Student: The target is a Fur family ferric uptake regulator from Clostridia.

Target sequence: MTIKIKNVKDKLAANNYKMTSQRRIILESIIENEGEHLSAEEIYARVKEEEPGIGLATVYRTLELFCDLNILHQLNFDDNCRRYELNHENKHHHHLICINCGSITEFNDEILEDFETGIEQEHNFSVTDHRIKFYGYCKNCQ

Starting binder: DEWIEYPFKDNDGKYRDRALVRVDGNKLFVIFFYNKANGRQLRVVVEIVFEEPPKSEEAVLKFVFALFLRFREIAEKLLQ

Computed backbone of the complex, before any changes:
């Protein structure tokens, strides 16, 4: 696992922000639960166990800052629930997500290799980036 | 910037599958819903960035249909 805290600290510093203890704890909670796509309230609940004095407003402001700086990517589903994941810039990480248990498997671009070549040529589109997430039921939840 | 719903035929020829599609400049957002006979639903959430904005809604829909077919194959292989 690449340590992402140093990169986030550098991004904050480049934009005149500091890696405060509250920002670090929030970031660490997201890293520890990578792939669960937590909501702000779920992040707050986990962080509050380690930092009981933290307020929900601080969590919202920190998540917004991290999204503004492209540290996090905000996800919207069909229910308008806003969820957050780490933004792995310049990496095409594709996720298989179990709807029942939340387990996540990452797969490489080999499975999608023909996606860019065949579909782009057939439909006269030039794709510069893509992000794809698959949701279903894992072997254990069948 | 609005989500538009498109129905799609499933493997039985019935309109049980669908996509939500939104185009925002040079970005295409799609959510595919594949409904299984056992009542379960597979979903594929897609963001695609084009070099240039799509020139027609018709071209986008043809592209989305190609994605629908391809991602159904992938989802069925990778998820049960």
């Amino acid at each position: 696992m690449t340590i992402k805290i140093k990169n986030v600290k550098d991004k904050l510093a480049a934009n005149n922000y500091k890696m405060t203890s509250q920002r670090r704890i929030i970031l660490e909670s997201i890293i520890e639960n990578e792939g669960e796509h937590l909501s702000a309230e779920e992040i707050y609940a986990r962080v509050k166990e380690e930092e009981p004095g933290i307020g929900l407003a601080t969590v919202y402001r920190t998540l917004e800052l991290f999204c503004d700086l492209n540290i996090l990517h905000q996800l919207n589903f069909d229910d308008n629930c806003r969820r957050y994941e780490l933004n792995h810039e310049n990496k095409h990480h594709h996720h298989l997500i179990c709807i029942n248990c939340g387990s996540i498997t990452e797969f490489n671009d080999e499975i999608l290799e023909d996606f860019e070549t065949g579909i782009e040529q057939e439909h006269n589109f030039s794709v510069t980036d893509h992000r794809i997430k698959f949701y279903g039921y894992c072997k254990n939840c069948q | 910037d609005e989500w538009i719903e498109y129905p799609f035929k499933d493997n039985d020829g019935k309109y049980r599958d669908r996509a939500l599609v939104r185009v925002d400049g040079n970005k295409l957002f799609v959510i595919f819903f594949y409904n299984k006979a056992n009542g379960r639903q597979l979903r594929v959430v897609v963001e695609i960035v084009f070099e240039e904005p799509p020139k027609s809604e018709e071209a986008v829909l043809k592209f989305v249909f190609a994605l629908f077919l391809r991602f159904r194959e992938i989802a069925e292989k990778l998820l049960q």

All structures and effects on binding here are computed predictions, not laboratory measurements.

Is the binder predicted to bind better with Q41S and V44A?

Tutor: No, worse, so the starting design remains the incumbent. Both replacements lie on the binder's fourth strand. Position 41 only grazes the target either way, while Ala44 meets target Phe134 with less hydrophobic surface than valine offers. The binder's Arg40 also loses its contacts, and its Arg43 loses a salt bridge to target Asp78. Either replacement could be responsible.

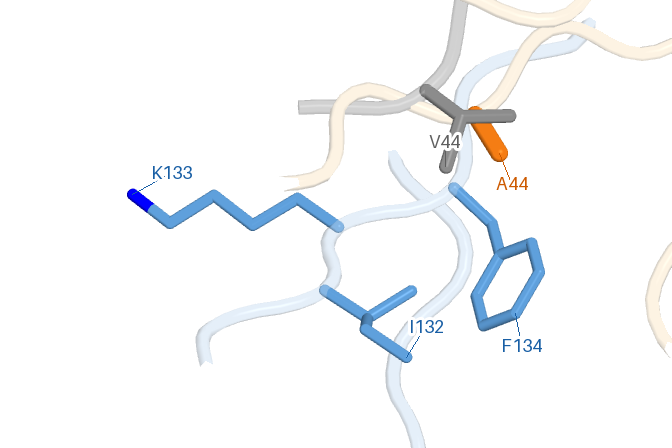
V44A beside target Ile132, Lys133 and Phe134, with the old side chain gray, the new one orange and target residues blue. The close-ups each come from a single predicted structure, whose polar contacts are dashed; the text follows the consensus of the predictions, so the two can differ.

Student: Do E47D and R70E make this a weaker binder in the model?

Tutor: Not weaker, just equivalent, and the incumbent stays. Binder position 47 pairs with target Arg131 through the backbone, which either acid can do. On the binder's helix, Arg70 rests against target Ile119, whereas Glu70 rests against target Phe115. Neither forms a salt bridge with the target, which may be why the charge reversal is tolerated.

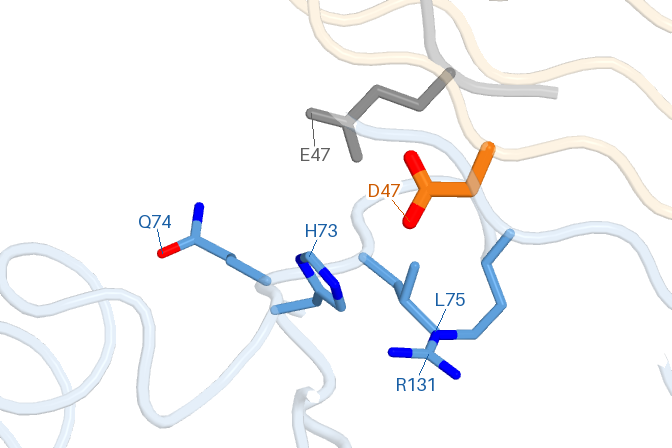
E47D with target His73, Gln74, Leu75 and Arg131.

Student: How does E47D with F71Y stack up against the incumbent?

Tutor: Ahead of it on predicted binding, so both are carried forward. Binder Asp47 keeps the same backbone bond. On the helix, Tyr71 retains phenylalanine's contacts with target Phe115, Ile132 and Phe134, and adds Leu112. Fuller coverage of this hydrophobic patch is a plausible explanation, though this round does not separate the two replacements.

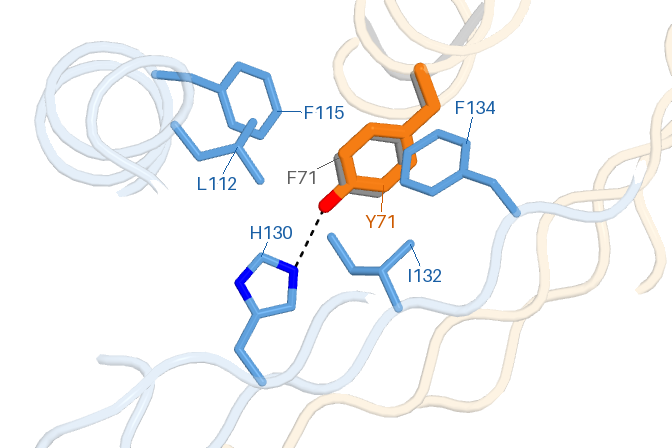
F71Y among target Leu112, Phe115, His130, Ile132 and Phe134.

Student: Is binding expected to improve with V45E and R70P?

Tutor: Yes, and this becomes the incumbent. Like valine, the binder's Glu45 pairs with the backbone of target Lys133 and lies against Tyr135, although it brings a like charge near target Asp78. Pro70 touches target Phe115, as arginine does in the previous incumbent. Binder Phe63 gains contact with target Glu120, and binder Arg43 forms a salt bridge to target Asp78. Since proline usually strains a helix and like charges repel, the contacts do not readily explain the gain.

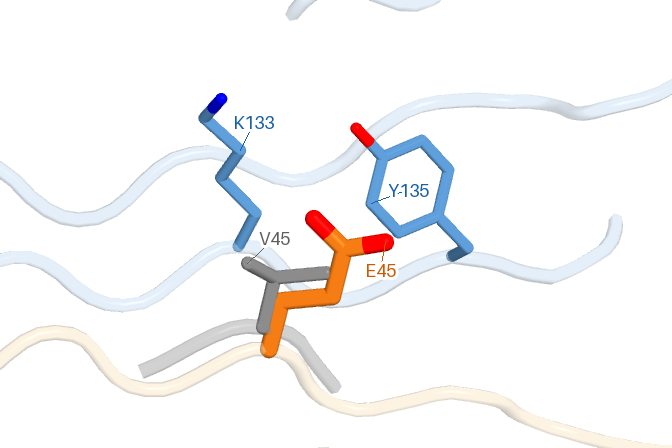
V45E next to target Lys133 and Tyr135.

Student: Can you tell me whether R40V with Y71I weakens predicted binding?

Tutor: Yes, greatly, so neither is kept. On the binder's strand, Arg40 lies against target Tyr137 and hydrogen-bonds to the backbone of Gln142, while valine makes no lasting contact. The incumbent's Tyr71 touches target Leu112 and Ile132 and hydrogen-bonds to Glu116, while isoleucine reaches only target Phe134. Both positions lose reach and a hydrogen bond, so either may contribute.

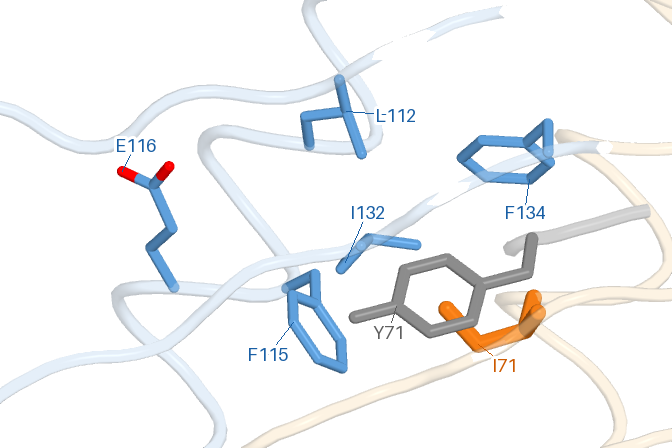
Y71I among target Leu112, Phe115, Glu116, Ile132 and Phe134.

Student: Where does the L42M and D47N variant stand against the incumbent?

Tutor: Roughly level in the prediction, and it is not adopted. Binder position 42, also on the strand, only brushes the target as leucine or methionine. Asn47 preserves the backbone bond to target Arg131, which suggests that a negative charge is unnecessary there.

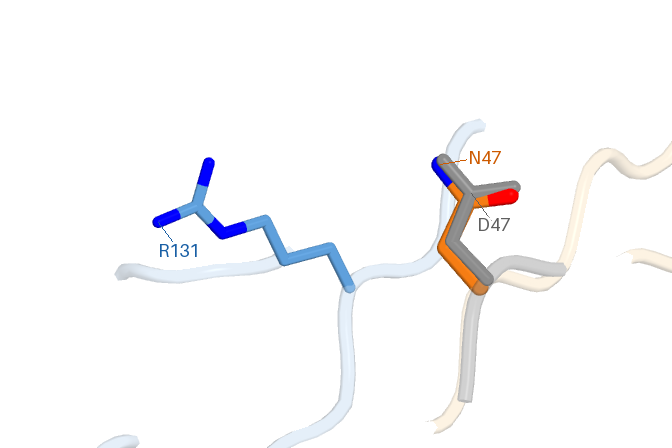
D47N beside target Arg131.

Student: Does the model have it binding better with E45K and I74Q?

Tutor: No, about the same, so the incumbent holds. Binder Lys45 removes the like-charge pairing with target Asp78 and keeps the strand contacts. On the helix, Gln74 retains isoleucine's contacts with target Leu112 and Phe134 and adds a hydrogen bond to Asp109. These look helpful, but binder Arg43 loses its salt bridge, and the effects may cancel.

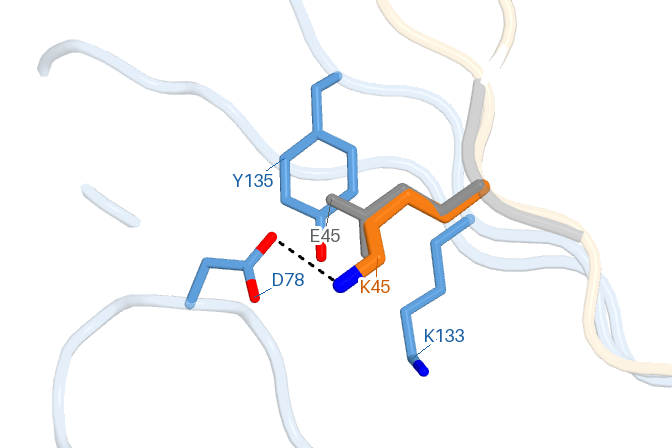
E45K with target Asp78, Lys133 and Tyr135.

Student: Would R40F and F50R make it a weaker binder?

Tutor: Yes, far weaker by prediction, and both are dropped. Binder Phe40 still meets target Tyr137 but lacks arginine's hydrogen bond. At the strand's other end, Phe50 covers target Phe125 and Val127. Arg50 gives up Val127 and bonds to the backbone of target Ser126, while binder Glu51 loses its hydrogen bonds to that serine. A charge on this hydrophobic patch may unsettle the strand pairing, though R40F could share the blame.

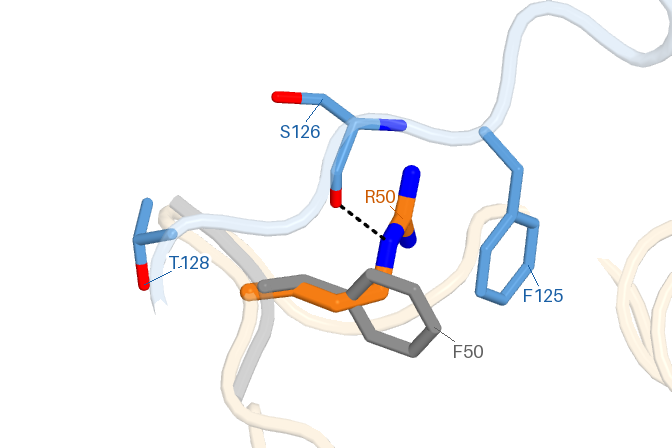
F50R near target Phe125, Ser126 and Thr128, with the old binder laid onto the new pose.

Student: How do A59M and L79E compare with the incumbent?

Tutor: They fall behind it on computed binding and are set aside. Binder helix position 59 touches target Phe125 either way. In the binder's tail, Leu79 nestles against target Leu96, Phe134, Tyr135 and Gly136. Glutamate keeps only Gly136 of these and hydrogen-bonds to target Tyr137 and Gln142, while binder Gln80 loses its backbone pairing. The new polar bonds may not repay the lost hydrophobic contact, but A59M could also matter.

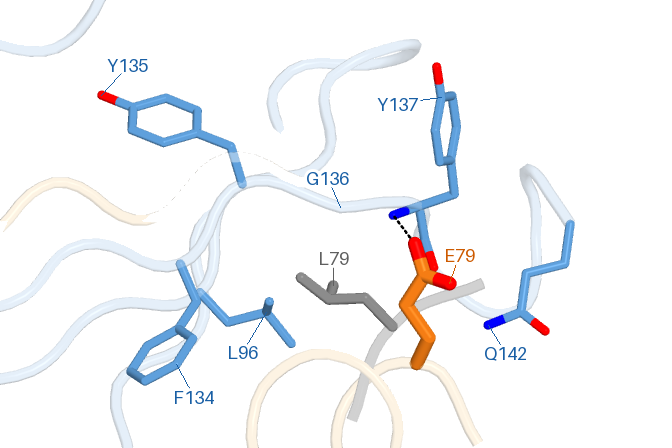
L79E with target Leu96, Phe134, Tyr135, Gly136, Tyr137 and Gln142.

Student: Does V46Q give better predicted binding?

Tutor: Yes, better, and it joins the incumbent. The binder's Val46 sits mid-strand against target Ile132. Glutamine keeps that contact and adds a hydrogen bond to target His130, which binder Ile48 now touches too. This replacement comes alone, so it earns the credit, probably because its carbon stem preserves the packing while its amide reaches a polar partner.

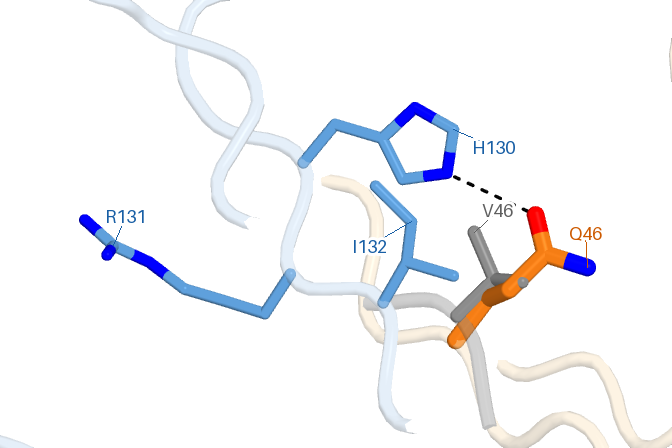
V46Q beside target His130, Arg131 and Ile132.

Student: I wonder whether F63T with K77W weakens the binder.

Tutor: Yes, modelled binding is much weaker, so the incumbent stays. From the binder's helix, Phe63 spans target Ile119, Glu120, His123 and Phe125. Threonine hydrogen-bonds to His123 but no longer reaches Glu120 or Phe125, and binder Tyr71 loses its bond to target Glu116. Helix position 77 hardly meets the target in either form, making the missing ring the likelier cause, though it is not isolated.

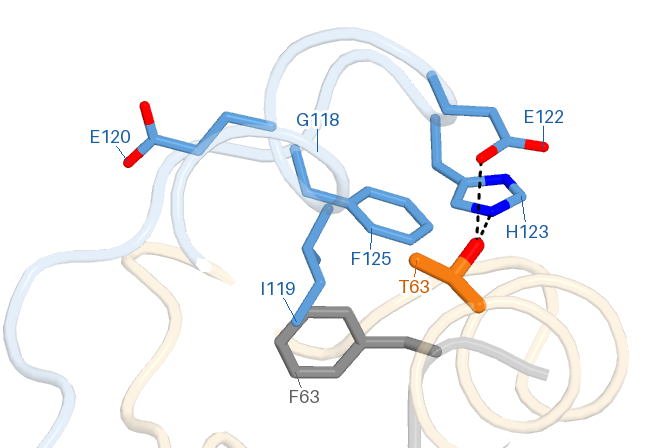
F63T among target Ile119, Glu120, His123 and Phe125.

Student: How does V49T measure up against the incumbent?

Tutor: About level on expected binding, and it is not kept. Binder Val49 pairs with target Thr128 and Asp129 through its backbone. Threonine, similarly branched and comfortable in strands, keeps those bonds. It loses valine's packing against Asp129, apparently at little cost.

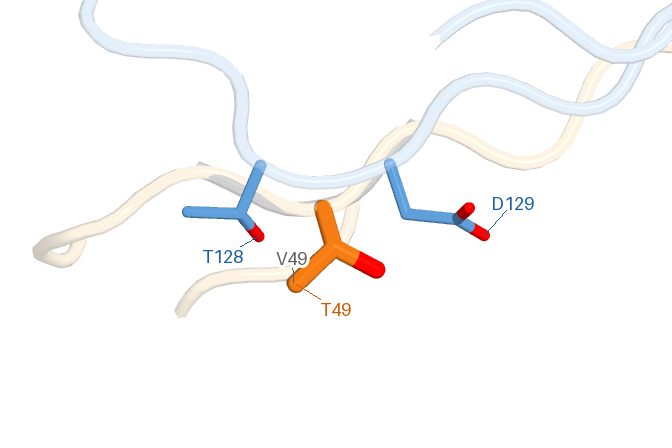
V49T next to target Thr128 and Asp129.

Student: Is the binder predicted to do better with P70K and K77D?

Tutor: No, far worse, and both are discarded. Binder Lys70 touches target Phe115 as proline does, and Asp77 loses only a faint contact with target Lys139. Elsewhere on the helix, Val60, Phe63 and Tyr71 lose interactions with target Phe125, Glu120 and Glu116, respectively. The helix may sit differently, but contacts at the replaced positions do not explain so large a drop.

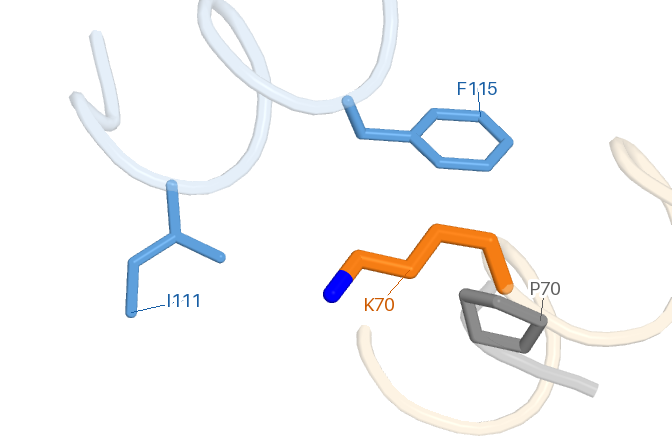
P70K near target Ile111 and Phe115.

Student: Does Q80R make for a weaker binder?

Tutor: Not weaker, just equivalent in the prediction, so Gln80 stays. At the binder's end, both residues pair with the backbone of target Tyr137 and touch Gln142. Arginine also reaches target Cys138 and Lys139 and bonds to the backbone of Cys141. Extra contacts at a chain end may be too mobile to add much.

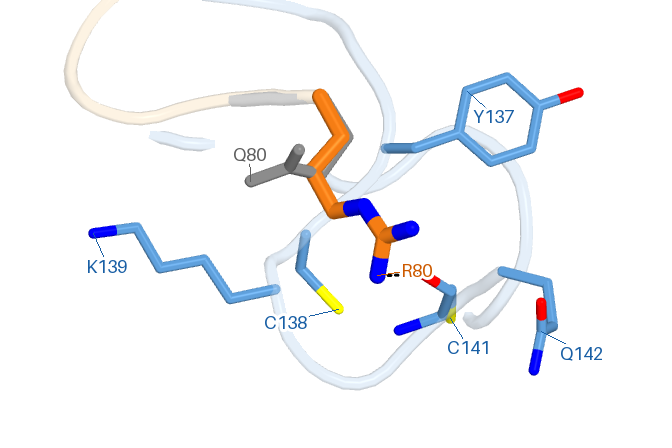
Q80R with target Tyr137, Cys138, Lys139, Cys141 and Gln142.

Student: How does D47E with V49T stack up against the incumbent?

Tutor: Roughly level on modelled binding, leaving the incumbent unchanged. Both strand positions keep their backbone bonds, to target Arg131 and to Thr128 and Asp129. Since V49T alone is neutral, the choice of acid at 47 seems unimportant, which points to F71Y as the useful replacement in the third round.

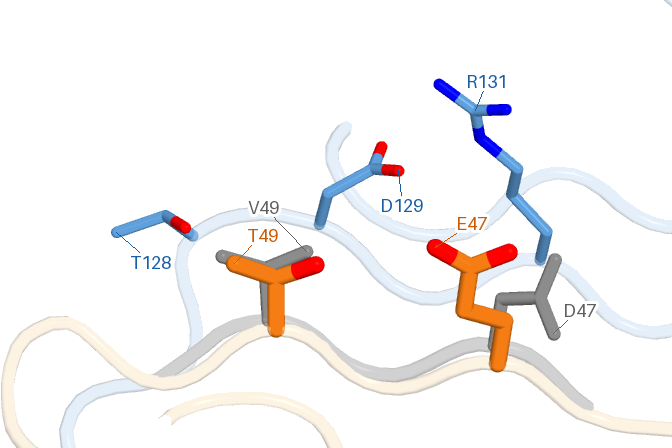
V49T and D47E alongside target Thr128, Asp129 and Arg131.

Student: Are F50R and F63L expected to weaken binding?

Tutor: Yes, by a large margin, and neither is taken forward. Binder Arg50 again loses target Val127. Leu63 holds target Ile119 and Phe125 but lets go of Glu120 and His123, and the binder's Ala59 and Val60 both come away from Phe125. Removing two rings probably loosens the cluster around that target residue, though their separate costs are unknown.

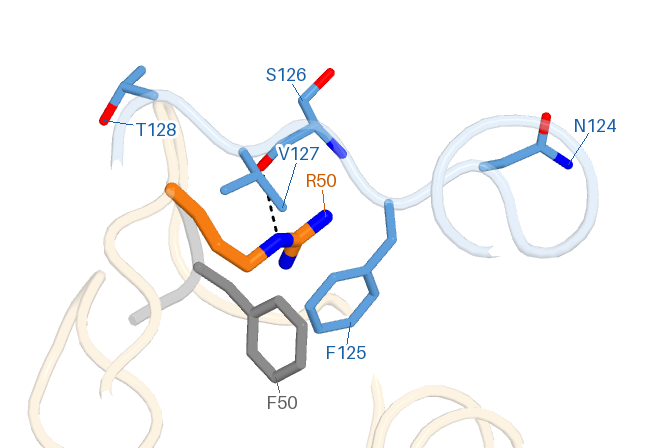
F50R beside target Asn124, Phe125, Ser126, Val127 and Thr128.

Student: Which design comes out best overall?

Tutor: The one carrying V45E, V46Q, E47D, R70P and F71Y. It is predicted to bind far better than the start, and its interface is modelled with confidence.

Final binder: DEWIEYPFKDNDGKYRDRALVRVDGNKLFVIFFYNKANGRQLRVEQDIVFEEPPKSEEAVLKFVFALFLPYREIAEKLLQ

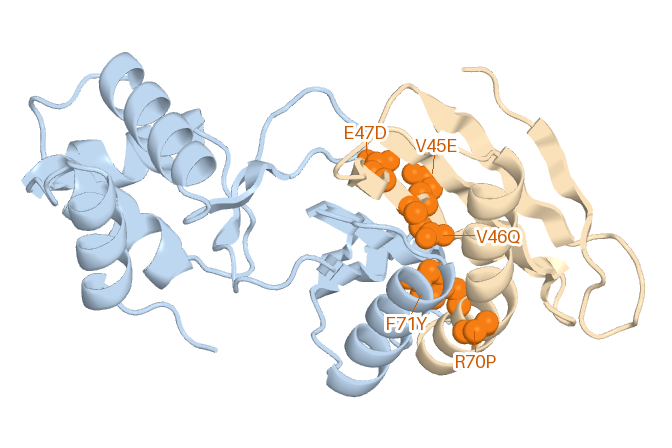
The whole final complex, with the target pale blue, the binder pale orange and side chains that differ from the start as orange spheres.

Student: What does this target want from a binder?

Tutor: The predictions favor a strand whose backbone, from binder Arg43 to Glu51, pairs with the target from Tyr135 back to Ser126. Binder positions 45, 47 and 49 tolerate different side chains. Position 46 benefits from a glutamine that reaches target His130, and a long hydrogen-bond donor appears preferred at 40.

Beside that strand, they favor broad hydrophobic coverage: binder Phe50 and Phe63 around target Phe125, binder Tyr71 against target Leu112 and Ile132 with a bond to Glu116, and binder Val44 and Leu79 on target Phe134. Proline at binder position 70 belongs to the best design, for unclear reasons.

They disfavor shrinking those aromatic residues, putting charge at binder positions 50 or 79, and combining Lys70 with Asp77, although each warning rests on paired replacements. A new hydrogen bond looks most promising where the existing packing survives, and even then it may add nothing.